The target was a BolA family transcriptional regulator from a Pelagibacteraceae bacterium.

Target sequence: MNLDNIKILLQDISQFEILEIIDNSAKHKGHTGVENSSTMLTHVELRILNKNNLNKIDIHRTIHKKLDSVFKFGLHSLEIKISNR

Starting antibody Fv, numbered sequentially along each chain: VH: QVQLTESGPGLVAPSQSLSITCTVSGFSLTDYGVHWVRQPPGKGLEWLVVIFPSGSALYNSALKSRLSISKDNSKSQVFLKMNSLQTDDTAMYYCARGVALDYWGQGTTLTVSS VL: DIELTQSPATLSVTPGDSVSLSCRASQSVTFMLHWYQQKSHESPRLLIKYANTRDSGIPSRFSGSGSGTDFTLSINSVETEDFGMYFCQQRTLKGSTFGGGTKLEIK

All structures and outcomes below were computed predictions, and none was confirmed by experiment.

The first candidate changed heavy proline 53 to methionine and light arginine 91 to serine. The proline had rested against target Asp12, while the arginine lay on target Ile8 and hydrogen-bonded to Gln11. The pair was predicted to destabilize the complex severely. Met53 reached target Ile13, but Ser91 hardly met Ile8 and lacked the Gln11 bond. Heavy Thr30 and Asp31 also lost their bonds to target Ser14, Gln15 and Lys66, suggesting a disturbance that spread to the neighboring loop.

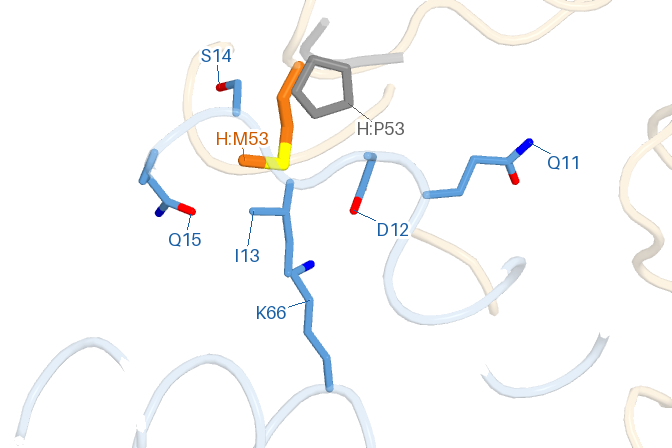
Heavy proline 53 (gray) to methionine (orange), with target Gln11 through Gln15 and Lys66 in blue. These views use one predicted model apiece and draw its polar contacts as dashes; a bond that most other predictions lack is treated as absent in the text.

Heavy proline 53 to glutamine, again at the contact with target Asp12, was paired with light tyrosine 50 to isoleucine, replacing a ring that lay against target Leu9 and Ser69. In silico, this candidate greatly underperformed the starting design. Both new side chains kept those partners, yet heavy Asp31 lost its bonds to target Gln15 and Lys66. Proline's rigid backbone may have helped hold the adjacent heavy loops in position.

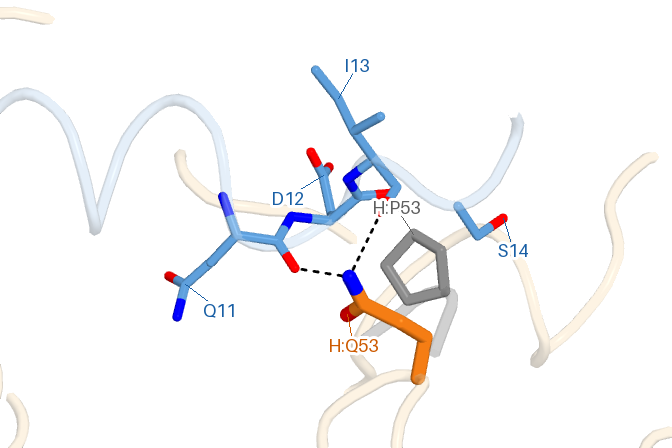
Heavy proline 53 to glutamine, beside target Gln11 through Ser14.

Next came heavy threonine 30 to leucine and light phenylalanine 31 to tyrosine. The threonine's backbone had bonded to target Ser14, and the phenylalanine sat among target Met1, Asn5 and Phe73. Predicted to bind more tightly, this candidate became the parent sequence. Leu30 preserved the backbone bond, while Tyr31 kept the ring contacts and added a hydrogen bond to target Ser69. Heavy Val99 and light Met32 closed onto target Leu9, although heavy Asp31 released target Gln15. The added hydroxyl was a plausible contributor, but neither substitution was tested alone.

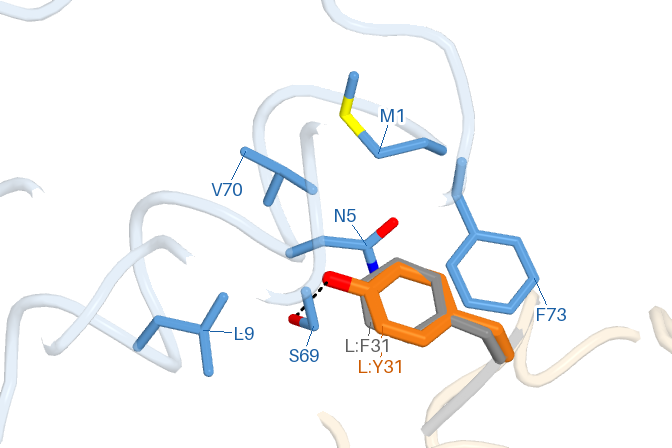
Light phenylalanine 31 to tyrosine, among target Met1, Asn5, Ser69 and Phe73.

Heavy serine 54 to glycine and light threonine 92 to lysine altered residues that only grazed target Ser14 and Ile8, respectively. Predicted binding was essentially unchanged, and the parent sequence was retained. The replacements stayed just as peripheral, which probably explained their small effect.

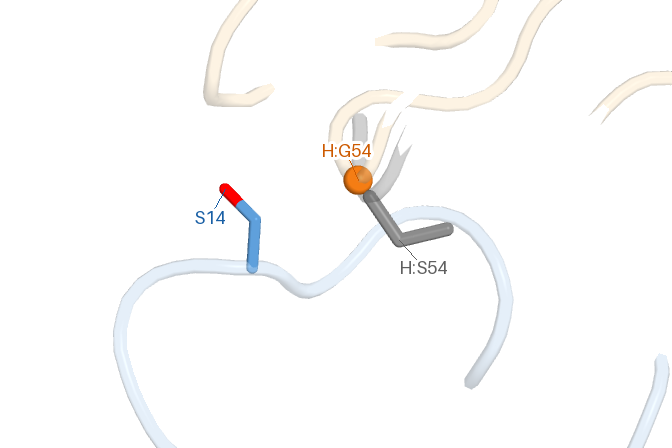
Heavy serine 54 to glycine, near target Ser14.

Another candidate combined heavy aspartate 31 to asparagine with light threonine 53 to serine. The aspartate had bonded through its backbone to target Lys66, and the threonine by now only brushed target Lys72. It performed on a par with the parent sequence in silico and was not adopted. Both contacts persisted, consistent with a backbone bond that did not require a charged side chain.

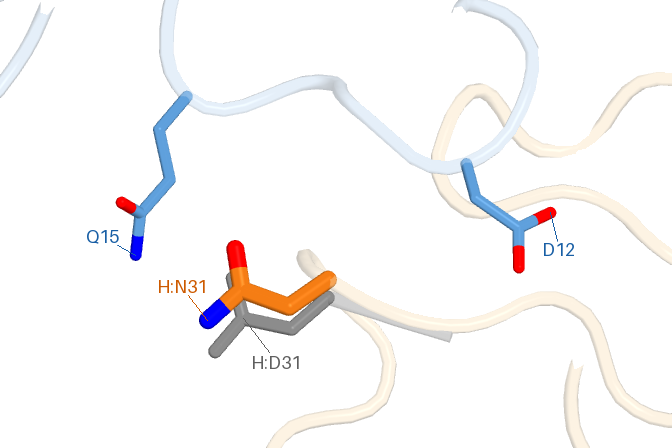
Heavy aspartate 31 to asparagine, with target Asp12 and Gln15.

Light tyrosine 50 to leucine was tried with light leucine 93 to glycine. Tyr50 had covered target Leu9 and Ser69, and Leu93 had leaned on target Asp4, Lys7 and Ile8. The candidate was predicted to bind far more weakly. No reliable arrangement of the complex emerged, so its contacts could not be read. Removing a ring and a whole side chain may have left too little surface against the target's helices.

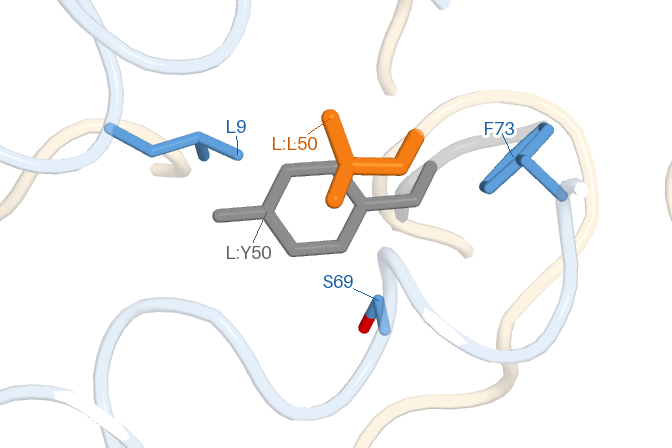
Light tyrosine 50 to leucine, with target Leu9, Ser69 and Phe73.

Heavy tyrosine 32 to glutamate accompanied light tyrosine 31 to glutamine. The heavy tyrosine had skimmed target Asp12, Lys65 and Lys66, whereas the light one engaged target Met1, Asn5, Ser69 and Phe73. A large destabilization of the complex was predicted. Glu32 formed a salt bridge with Lys66 but approached the negatively charged Asp12. Gln31 kept Met1 and Phe73 and bonded to the Met1 backbone, yet gave up Asn5 and Ser69. Repulsion, loss of the ring, or both could have outweighed the new bonds.

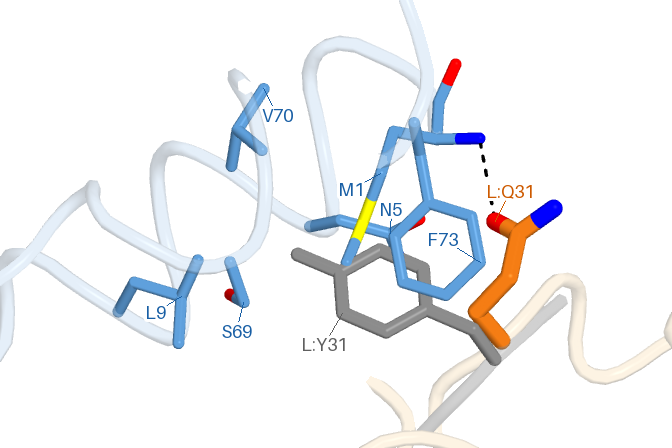
Light tyrosine 31 to glutamine, among target Met1, Asn5, Ser69 and Phe73.

The next substitutions were heavy valine 99 to isoleucine and light alanine 51 to methionine. The valine had touched target Leu9, and the alanine had no consistent partner. This candidate outperformed the parent sequence in silico and replaced it. Ile99 spanned target Ile8, Leu9 and Asp12, while Met51 reached target Phe73. Both larger side chains appeared to cover more hydrophobic surface, though their contributions could not be separated.

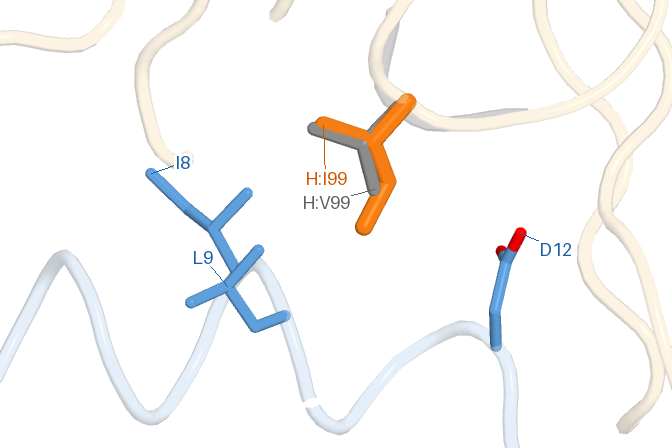
Heavy valine 99 to isoleucine, beside target Ile8, Leu9 and Asp12.

Heavy proline 53 to lysine was combined with light threonine 92 to serine. The proline had sat on target Asp12, and the threonine at the fringe of target Ile8. Much weaker binding was predicted. Lys53 bonded to the Asp12 backbone and touched target Ile13, but brought its positive charge near target Lys66. Heavy Leu30 and Asp31 lost their backbone bonds to target Ser14 and Lys66. Since Ser92 remained marginal, the lysine seemed the likelier cause.

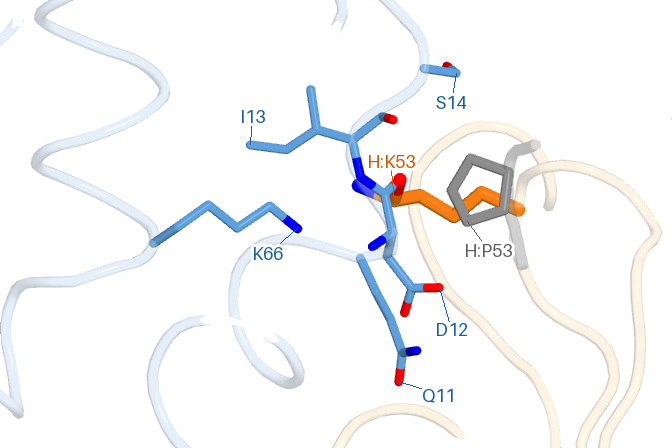
Heavy proline 53 to lysine, with target Asp12, Ile13 and Lys66.

A reversal of heavy leucine 30 to threonine came with light arginine 91 to histidine. The leucine's backbone had bonded to target Ser14, and the arginine had contacted target Ile8 and Gln11. The combination underperformed the parent sequence in silico. Thr30 maintained the backbone bond, and His91 stayed on Ile8 but made no bond to Gln11. Histidine may have been too short to serve both partners, although a cost from removing the leucine could not be excluded.

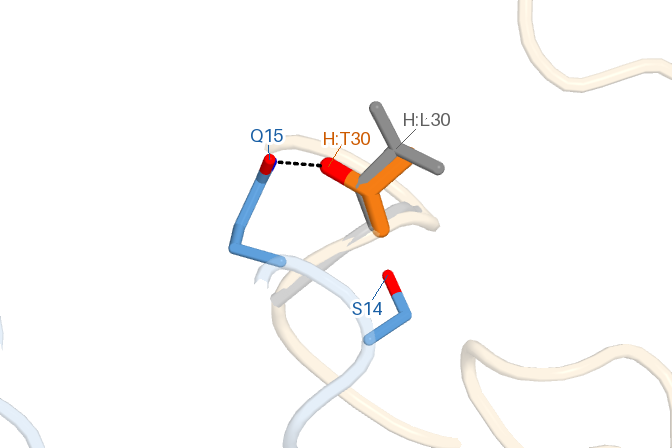
Heavy leucine 30 to threonine, near target Ser14 and Gln15.

Heavy serine 54 to threonine and heavy alanine 57 to threonine fell within one loop. The serine had made glancing contact with target Ser14, and the alanine had no lasting contact. Together they were predicted to stabilize the complex, and both entered the parent sequence. Thr54 now pressed against Ser14, as did heavy Pro53, while Thr57 still found no steady partner. The extra methyl at position 54 may have improved the fit, though Thr57 could have helped indirectly.

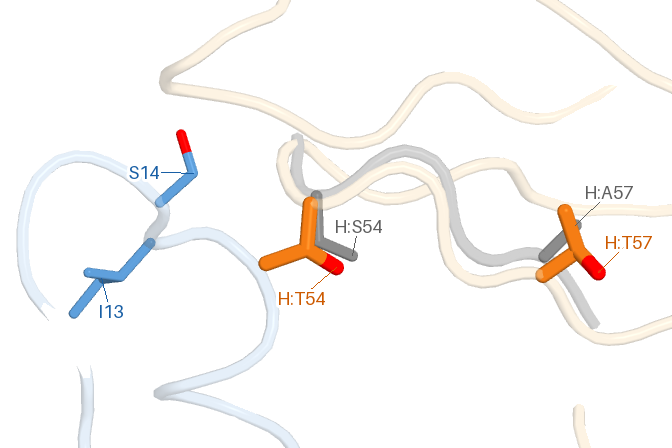
Heavy serine 54 to threonine and heavy alanine 57 to threonine, with target Ile13 and Ser14.

Light tyrosine 50 to histidine was then paired with light threonine 53 to glutamine. The tyrosine had rested on target Leu9 and Ser69, with the threonine scarcely reaching target Lys72. The modelled complex was about as stable as before, so the parent sequence stood. His50 kept Ser69 but lost Leu9, and Gln53 bonded to the Ser69 backbone. The smaller ring may have sufficed, or the new bond may have offset a loss.

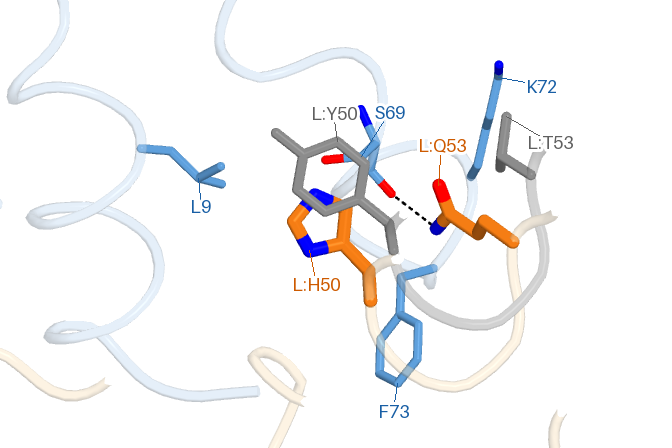
Light tyrosine 50 to histidine and light threonine 53 to glutamine, with target Leu9, Ser69, Lys72 and Phe73.

Heavy phenylalanine 52 to tyrosine and light leucine 93 to isoleucine followed. The phenylalanine had lain against target Gln11, and the leucine against target Asp4, Lys7 and Ile8. Predicted binding hardly moved, and neither substitution was kept. Tyr52 preserved the Gln11 contact, while Ile93 retained only Asp4. The contacts did not explain why that loss cost so little.

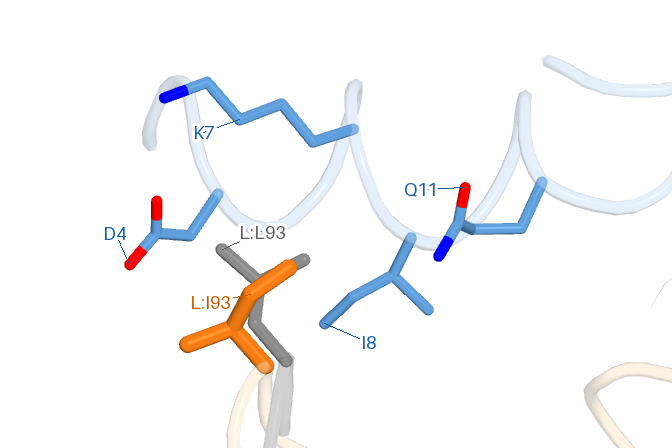
Light leucine 93 to isoleucine, near target Asp4, Lys7, Ile8 and Gln11.

Heavy proline 53 to glutamine returned, now with light threonine 53 to aspartate. The proline had contacted target Asp12 and Ser14, and the threonine had lightly touched target Lys72. This candidate underperformed in silico by a wide margin. Gln53 bonded to the Asp12 backbone, but heavy Asp31 and Gly33 lost their backbone bonds to target Lys66 and Asp12, again suggesting a structural role for proline. Light Asp53 formed a salt bridge with Lys72, possibly offset by repulsion from nearby target Asp68.

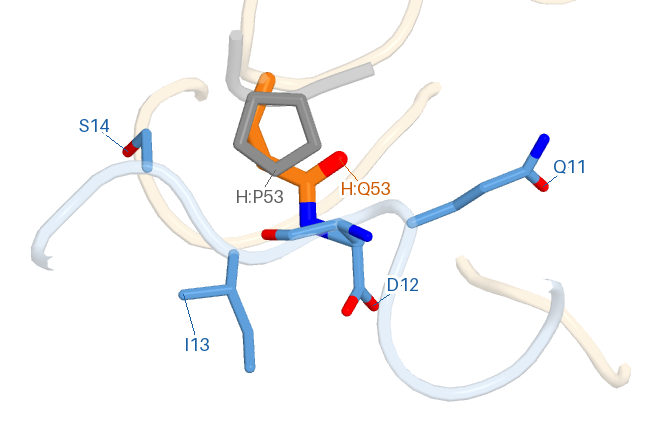
Heavy proline 53 to glutamine, with target Gln11, Asp12, Ile13 and Ser14.

Heavy isoleucine 99 to methionine was joined by light tyrosine 50 to lysine. Both old residues had touched target Leu9, with the isoleucine also on target Ile8 and Asp12 and the tyrosine on target Ser69. The substitutions were predicted to destabilize the complex greatly. The antibody could not be placed with confidence, leaving the cause uncertain. Flexible side chains, one of them charged, may have suited this hydrophobic patch poorly.

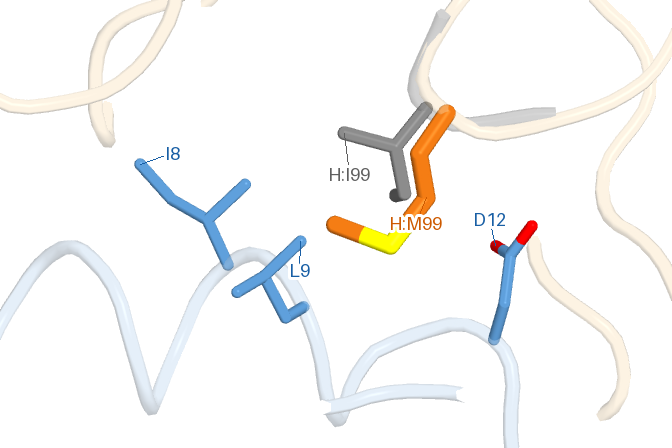
Heavy isoleucine 99 to methionine, overlaid on the parent sequence's pose, with target Ile8, Leu9 and Asp12.

Another pairing changed heavy isoleucine 99 to proline and light threonine 30 to arginine. The isoleucine had bridged target Ile8, Leu9 and Asp12, and the threonine had hydrogen-bonded to target Asn5. The candidate was predicted to bind more weakly than the parent sequence. Pro99 retained only a faint contact with Asp12, while Arg30 lay along target Asn2 and Asn5 without the hydrogen bond. Lost hydrophobic contact probably contributed, and the missing bond may have too.

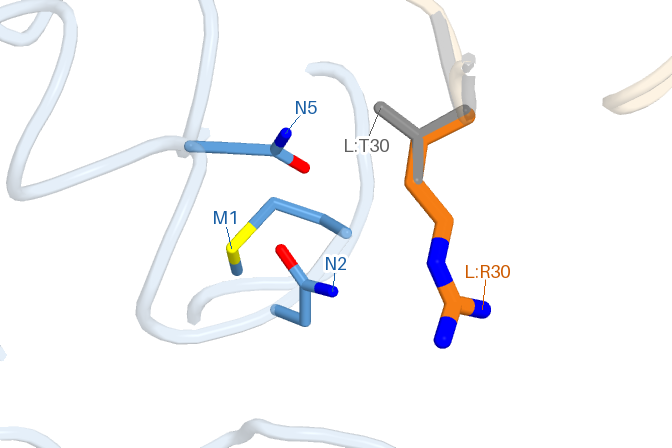
Light threonine 30 to arginine, beside target Met1, Asn2 and Asn5.

Heavy glycine 98 to glutamate was tested with light tyrosine 31 to phenylalanine. The glycine had just reached target Asp12, and the tyrosine had bonded to target Ser69 while touching Met1, Asn5 and Phe73. In silico, the pair underperformed the parent sequence. Glu98 placed a negative charge beside Asp12, and heavy Ile99 lost its contact there. Phe31 gained target Val70 but lost Ser69. Either repulsion or the missing hydroxyl could have accounted for the decline.

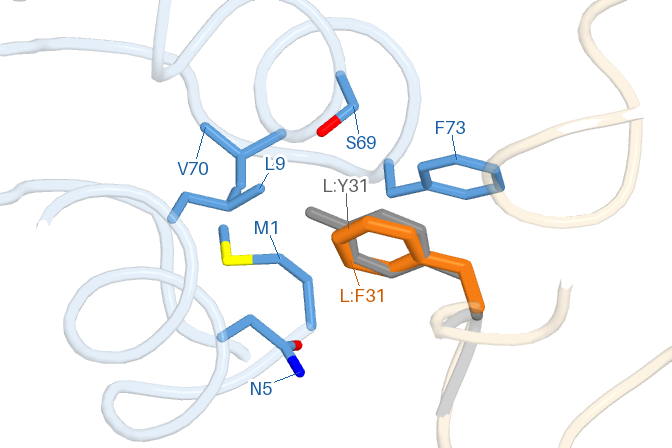
Light tyrosine 31 to phenylalanine, among target Met1, Asn5, Ser69, Val70 and Phe73.

The best design overall carried heavy Leu30, Thr54, Thr57 and Ile99 with light Tyr31 and Met51. It far outperformed the starting design in silico, and its interface was predicted with confidence.

Final sequence: VH: QVQLTESGPGLVAPSQSLSITCTVSGFSLLDYGVHWVRQPPGKGLEWLVVIFPTGSTLYNSALKSRLSISKDNSKSQVFLKMNSLQTDDTAMYYCARGIALDYWGQGTTLTVSS VL: DIELTQSPATLSVTPGDSVSLSCRASQSVTYMLHWYQQKSHESPRLLIKYMNTRDSGIPSRFSGSGSGTDFTLSINSVETEDFGMYFCQQRTLKGSTFGGGTKLEIK

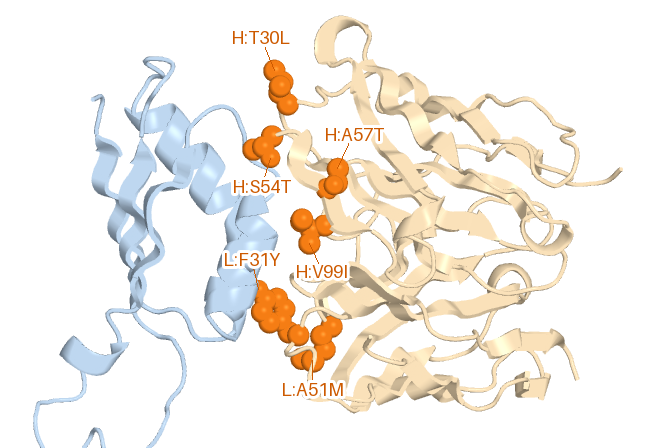
The final complex, with the target in pale blue, the antibody in pale orange and the substituted side chains as orange spheres.

The predictions favored hydrophobic cover on the target's helices, edged by hydrogen bonds. Heavy Ile99 and light Met32 covered target Ile8 and Leu9, light Leu93 flanked Ile8, and light Met51 met target Phe73. Tyrosine at light 31 offered both a ring and a hydroxyl for target Ser69. Light 50 fared best with an aromatic side chain, and light 91 with an arginine long enough to bond to target Gln11, which also took an aromatic ring from heavy 52.

Around target Asp12, Ser14 and Lys66, the predictions favored preserving the backbone bonds from heavy 30, 31 and 33, with proline at heavy 53 and threonine beside it. Because substitutions always came in pairs, these individual preferences remained inferences. The predictions disfavored replacing that proline, stripping side-chain bulk from the helical patch, and placing like charges near target Asp12, Lys66 or Asp68, even when a new salt bridge or hydrogen bond came with them.